The starting design was a 68-residue helical minibinder set against a largely helical face of an anti-sigma factor antagonist from Pseudonocardiaceae. Its second helix supplied most of the interface, with support from the first and third. All structures and effects on binding described here came from a structure prediction model's assessment of the interface, and none was measured.

Target sequence: MTDGNEPPTTRISDSPGSSTVHVELVSNDEGRITLCGEIDHGVAPQLDDALDQLLAEGADRLVVDFQRLSFFDSACISALVRAHARVTERGGTVKLVNVDQYAHRVLQISGLLPLFDIEPET

Starting binder sequence: HKTMAEKKQDKREMLEKKSPEGRLFLLRFMQDLAKNIKRDGAPQSLIDFAEIMVKQMKIDIKEINAAQ

Predicted complex (target, then binder):
């Protein structure tokens, strides 16, 4: 008998330092995807899903926010390449913001900087 | 604006500053990236570009290792 022993209403999620992708339509034509925590093979498909949502809502300018990103691997970067391809096919643009020195260096060495409009961490 | 030659030299200098372990990590990262975008069916121009970057990085690392 467990009357009153409900699960907490606050989710024990990975939100604080958790590995997830947050999506937001900022305006009629601009969407934002925030990368949170560790974005690896298991999480990277969430970026595809977030983009599906934004494109269905009419966004053609994508902003990907690195501010809360703590770790990424090649699956994360390949998901960004997929996002670039899908957005630019429709005539849109992809901007990366809050890109720290490490992420910037990875993009630079990989030759991917020209694909994106990159705004460094402030 | 930097020229292509200047961009290539900048990438080489970045590799030289890293440890041997750091260089190997970046090479594996780039190899996985190229594999992933190829598997995902990225445009051929992006696949070709990624494979060229892997090839150039292998050359750079080999030359750096030989100089040390």
């Amino acid at each position: 008998m467990t009357d009153g022993n409900e699960p907490p209403t606050t989710r024990i999620s990975d939100s604080p330092g958790s590995s997830t992708v947050h999506v937001e339509l900022v305006s009629n034509d601009e969407g934002r995807i925030t990368l949170c925590g560790e974005i690896d093979h298991g999480v990277a498909p969430q970026l595809d899903d977030a983009l599906d949502q934004l494109l269905a809502e009419g966004a053609d300018r994508l902003v990907v926010d690195f501010q809360r990103l703590s770790f990424f691997d090649s699956a994360c970067i390949s998901a960004l390449v997929r996002a670039h391809a899908r957005v630019t096919e429709r005539g849109g643009t992809v901007k990366l913001v809050n890109v720290d020195q490490y992420a910037h260096r990875v993009l630079q060495i990989s030759g991917l900087l020209p694909l994106f409009d990159i705004e460094p961490e402030t | 604006h930097k020229t292509m030659a200047e961009k290539k030299q900048d990438k080489r200098e970045m590799l030289e500053k890293k440890s041997p372990e750091g260089r190997l990590f970046l090479l594996r990262f780039m190899q996985d990236l190229a594999k992933n975008i190829k598997r995902d069916g990225a445009p051929q121009s992006l696949i070709d570009f990624a494979e060229i970057m892997v090839k150039q990085m292998k050359i750079d690392i080999k030359e750096i290792n030989a100089a040390q």

Along the binder's second helix, Phe29, Leu33 and Ile37 covered the target surface around Ile77, Ser78 and Val81, and Asp40 formed a salt bridge with target Arg82. From the first helix, Met14 reached target Arg105 and Ile109, while Leu46 and Phe49 on the third rested against target Leu115 and Gly111. This design was the initial baseline.

The first variant, F29Y with F49V, gave a large predicted loss. Binder Phe29 had nestled among target Phe72, Asp73, Ser74, Ile77 and Val106, and the variant could not be placed reliably. Burying a hydroxyl there may have been costly, as may shrinking the side chain over target Gly111.

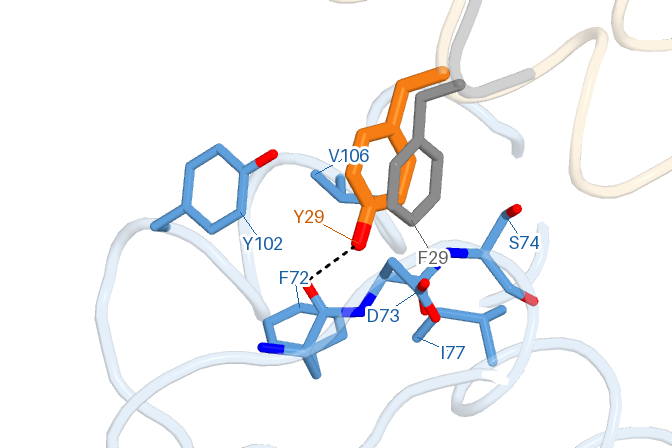
F29Y is shown near target Phe72, Ile77 and Val106, with the old side chain gray, the new one orange and target residues blue. Only one of the repeated predictions is pictured each time, with dashes for its possible hydrogen bonds; a bond that most other predictions lack is treated as absent in the text.

F25H with F29V was also predicted to be strongly deleterious, and no dependable pose emerged. Binder Phe25 had only grazed target Tyr102, so suspicion fell more on the valine, which is short and a poor helix former, though the pair did not separate the effects.

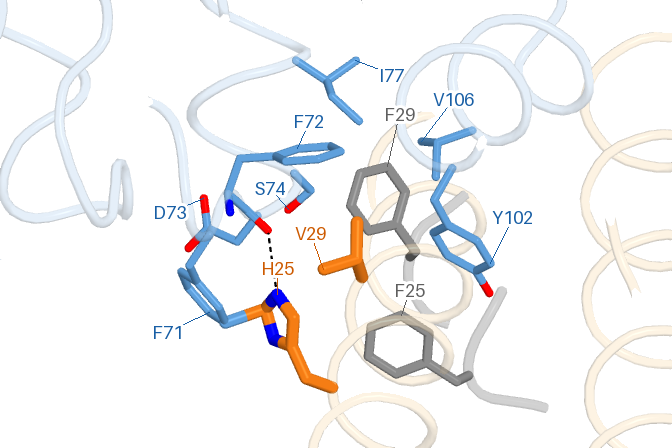
F29V and F25H are shown with target Phe71, Phe72, Ile77 and Tyr102.

A large predicted loss followed I37P with L46F. Binder Ile37 had lain against target Ser78 and Val81, and Leu46 against target Leu115, but the new complex was uncertain. Proline could have distorted the second helix, and phenylalanine may have crowded its site.

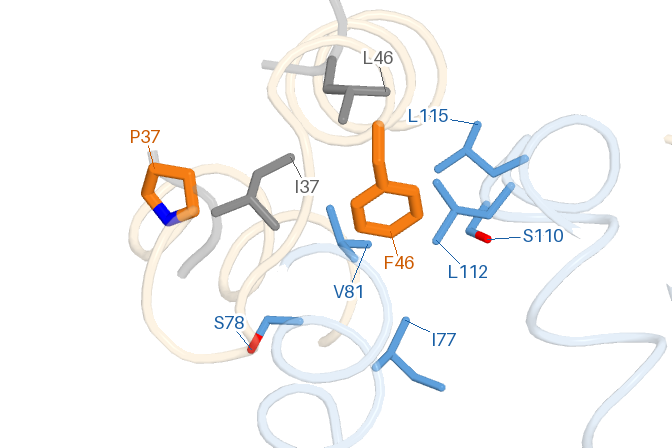
L46F and I37P are overlaid on the earlier pose, near target Val81, Leu112 and Leu115.

Combining D32I with I37T was predicted to be highly deleterious and left the binding mode unresolved. Threonine would have brought a hydroxyl toward the nonpolar target Val81, while isoleucine removed a charge at the rim, where binder Asp32 had brushed target Ser74.

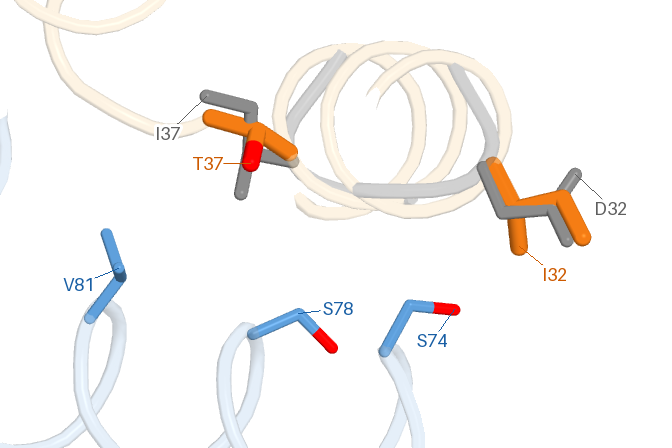
I37T and D32I are superposed on the earlier pose, beside target Ser74, Ser78 and Val81.

N36F with M53F produced a steep predicted loss, with no trustworthy placement. Binder Asn36 had sat against target Ser78, and Met53 against target Ser110 and Gly111. Such small residues let helices approach closely, perhaps too closely for rigid rings.

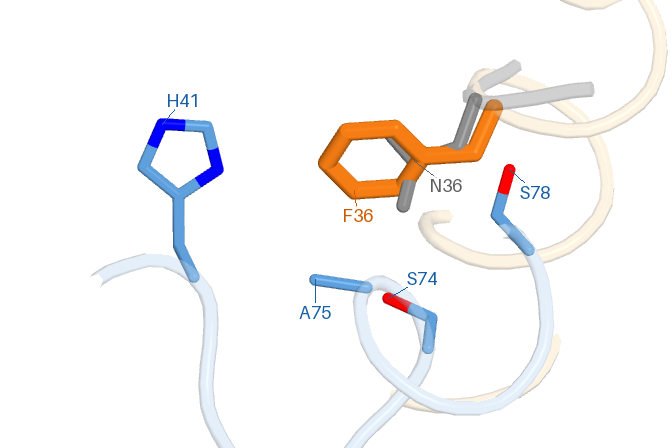
N36F is shown with target His41, Ser74, Ala75 and Ser78.

For K11E with D40M, the prediction was again a large loss, and the pose was undefined. Methionine could not keep the salt bridge to target Arg82, a plausible cause, although the charge reversal near target Gln108 may have contributed.

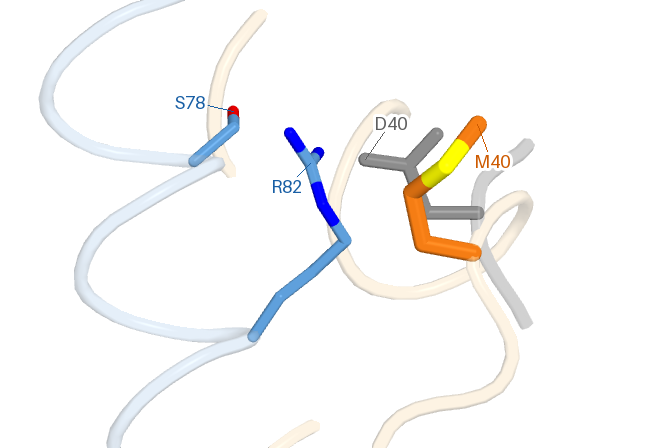
D40M is shown beside target Ser78 and Arg82.

M14F was predicted to be strongly beneficial and became the baseline. The phenylalanine kept the methionine's contacts with target Arg105 and Ile109 and also reached target Tyr102. A broad ring probably suited this ledge of aromatic and aliphatic carbon, and here the gain belonged to a single substitution.

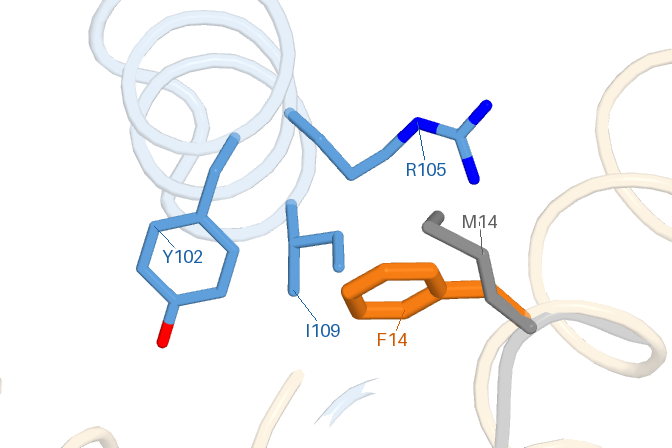
M14F is shown with target Tyr102, Arg105 and Ile109, the old binder overlaid on the new pose.

F14H with D40E brought a large predicted loss and no credible complex. Histidine offered a smaller, more polar ring to the ledge at target Ile109. Glutamate preserved the charge facing target Arg82, but its extra length may have spoiled the geometry.

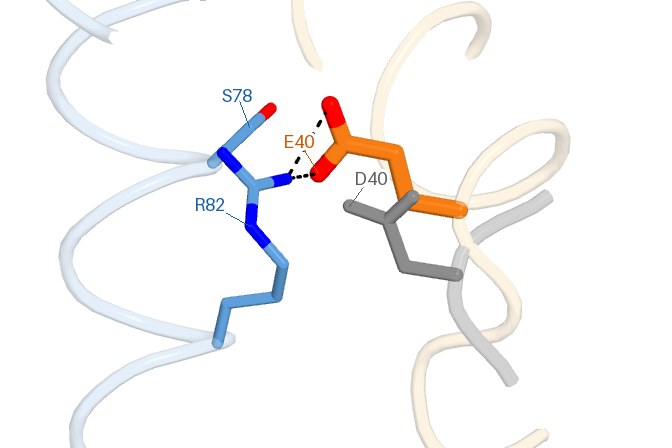
D40E is shown near target Ser78 and Arg82.

On its own, D32M was predicted to be strongly deleterious. Methionine made fuller contact with target Ser74 than aspartate had, yet binder Ile37 lost target Val81 and binder Leu46 lost target Leu115. Extra packing at the rim apparently came at the expense of hydrophobic contacts elsewhere.

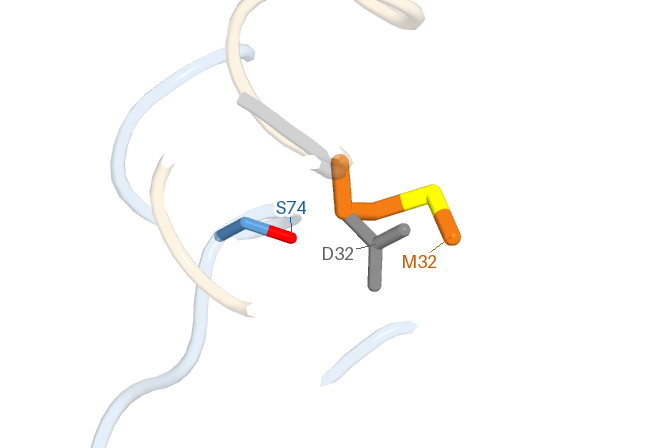
D32M is shown next to target Ser74.

K17E with F29L gave a predicted gain, and both were carried forward. Binder Lys17 had lacked a stable partner, whereas Glu17 formed a salt bridge with target Arg105. Binder Leu29 retained target Asp73, Ile77 and Val106 while giving up Phe72 and Ser74. The charge pair was an attractive explanation, but neither substitution was tested alone.

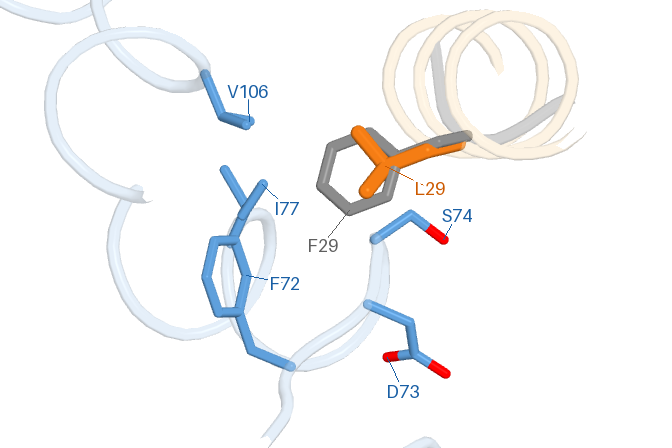
F29L is shown among target Phe72, Asp73, Ser74, Ile77 and Val106.

Pairing F25I with L46E led to a large predicted loss. Binder Phe25 had by now settled against target Phe71, a contact isoleucine did not keep. Binder Leu46 had engaged target Leu112 and Leu115, whereas glutamate merely skimmed target Val81, and binder Ile37 and Phe49 lost contacts too. A carboxylate was probably ill suited to that greasy patch.

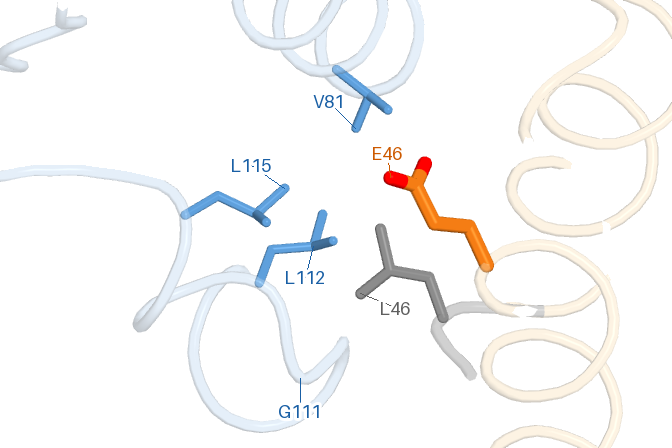
L46E is shown with target Val81, Leu112 and Leu115.

L33F with L46V was predicted to be highly deleterious, and the binder found no convincing position. The ring may have overfilled the space against target Ile77 and Ser78, while valine may have fallen short of target Leu112 and Leu115.

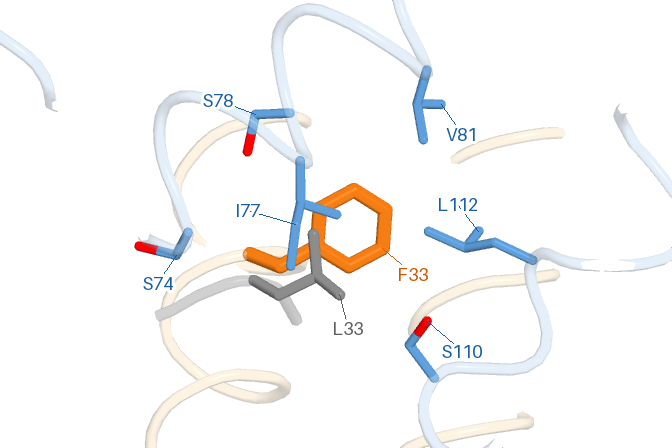
L33F is shown near target Ile77, Ser78, Val81 and Leu112.

A severe predicted loss accompanied K11M with L26K. Binder Leu26 had lain lightly against target Tyr102 and Val106, while its replacement met target Ile109 and came close to the likewise positive Arg105. The binder shifted, its residue 11 moving from target Ile109 to Phe71 and Tyr102, and its Phe14 leaving the ledge. New contacts with target Leu69 and Ser70 evidently did not compensate.

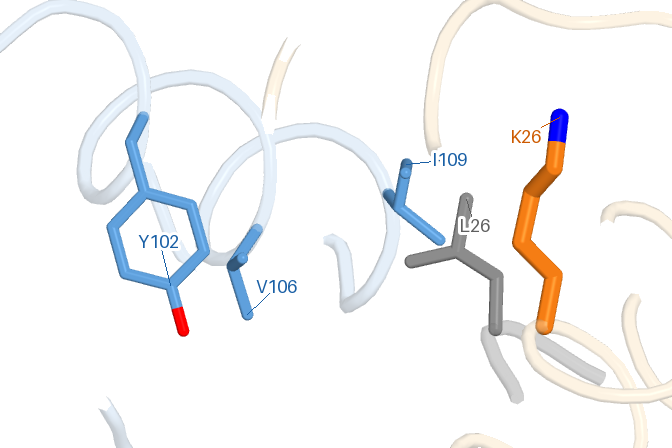
L26K is shown with target Tyr102, Val106 and Ile109.

D32N with A42V was predicted to be strongly deleterious, leaving the pose in doubt. Binder Asp32 had scarcely reached target Ser74, and Ala42, in a binder loop, had no lasting contact, so the contacts did not explain this result.

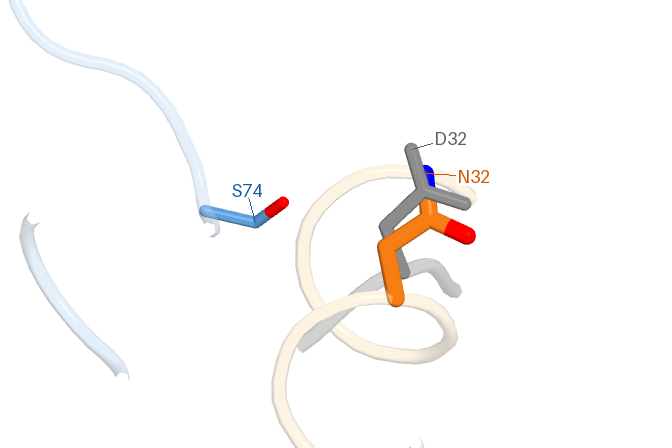
D32N is shown beside target Ser74.

L26H with D32E also gave a large predicted loss, without a reliable complex. Both original residues had been marginal to the interface. Histidine may have been too polar near target Tyr102 and Val106, but the contacts offered little evidence.

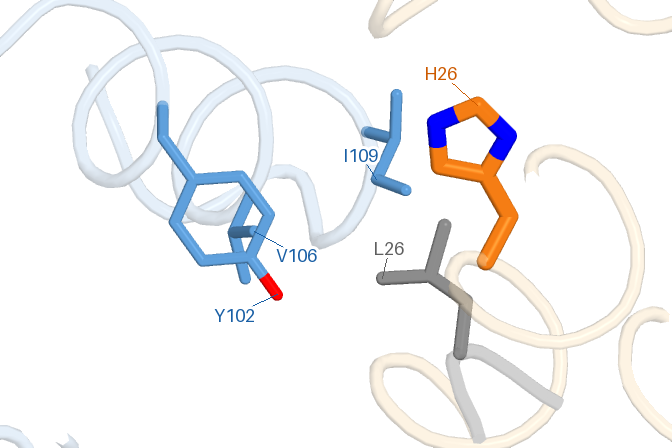
L26H is overlaid on the earlier pose, near target Tyr102, Val106 and Ile109.

K11A with I37F yielded a large predicted gain, and both were kept. Binder Phe37 held on to target Val81 and extended to Leu112, plausibly filling that hydrophobic patch more completely. Binder Ala11 still touched target Ile109, which binder Met30 now reached as well. Binder Asp10 gained a hydrogen bond to target Gln108, while binder Leu33 lost target Ser78. Trimming the lysine may have let the first helix settle closer, so the credit could not be assigned to either substitution.

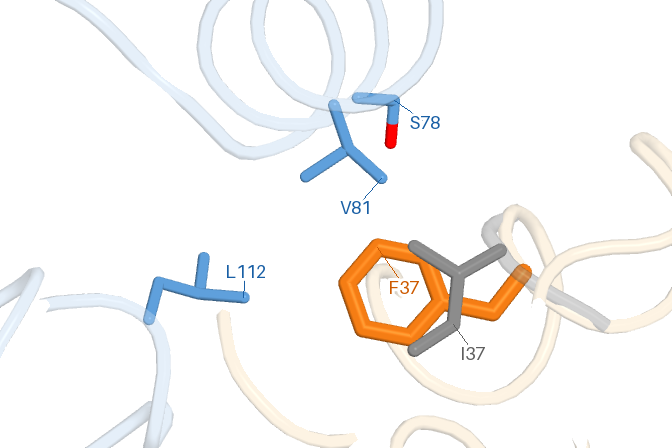
I37F is shown with target Ser78, Val81 and Leu112.

That variant was the best overall. It carried K11A, M14F, K17E, F29L and I37F, with a confidently modelled interface and a large predicted gain over the start.

Final binder sequence: HKTMAEKKQDAREFLEEKSPEGRLFLLRLMQDLAKNFKRDGAPQSLIDFAEIMVKQMKIDIKEINAAQ

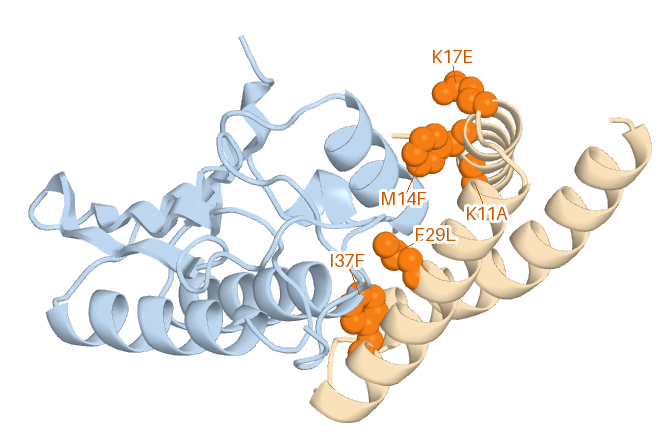
The final complex is shown with the target pale blue, the binder pale orange and side chains that differ from the start as orange spheres.

Against this target, the predictions favored a hydrophobic face with acidic residues at its edges. The clearest preference was phenylalanine at binder position 14, against target Tyr102, Arg105, Val106 and Ile109. Paired substitutions supported phenylalanine at binder position 37 over target Val81 and Leu112, leucines at 29 and 33 against target Ile77, and leucine at 46 against target Leu112 and Leu115. Around these, the favored binder had a small Ala11, with Glu17 facing target Arg105, Asp40 facing target Arg82 and Asp10 bonded to target Gln108.

The predictions also favored keeping binder Asp32, since every variant that replaced it fared much worse despite its slight contact. With less certainty, because the substitutions came in pairs, they argued against polar or charged side chains at binder positions 14, 26, 37 and 46, tyrosine or valine at 29, proline within the second helix, and bulky rings at 33, 36, 46 and 53.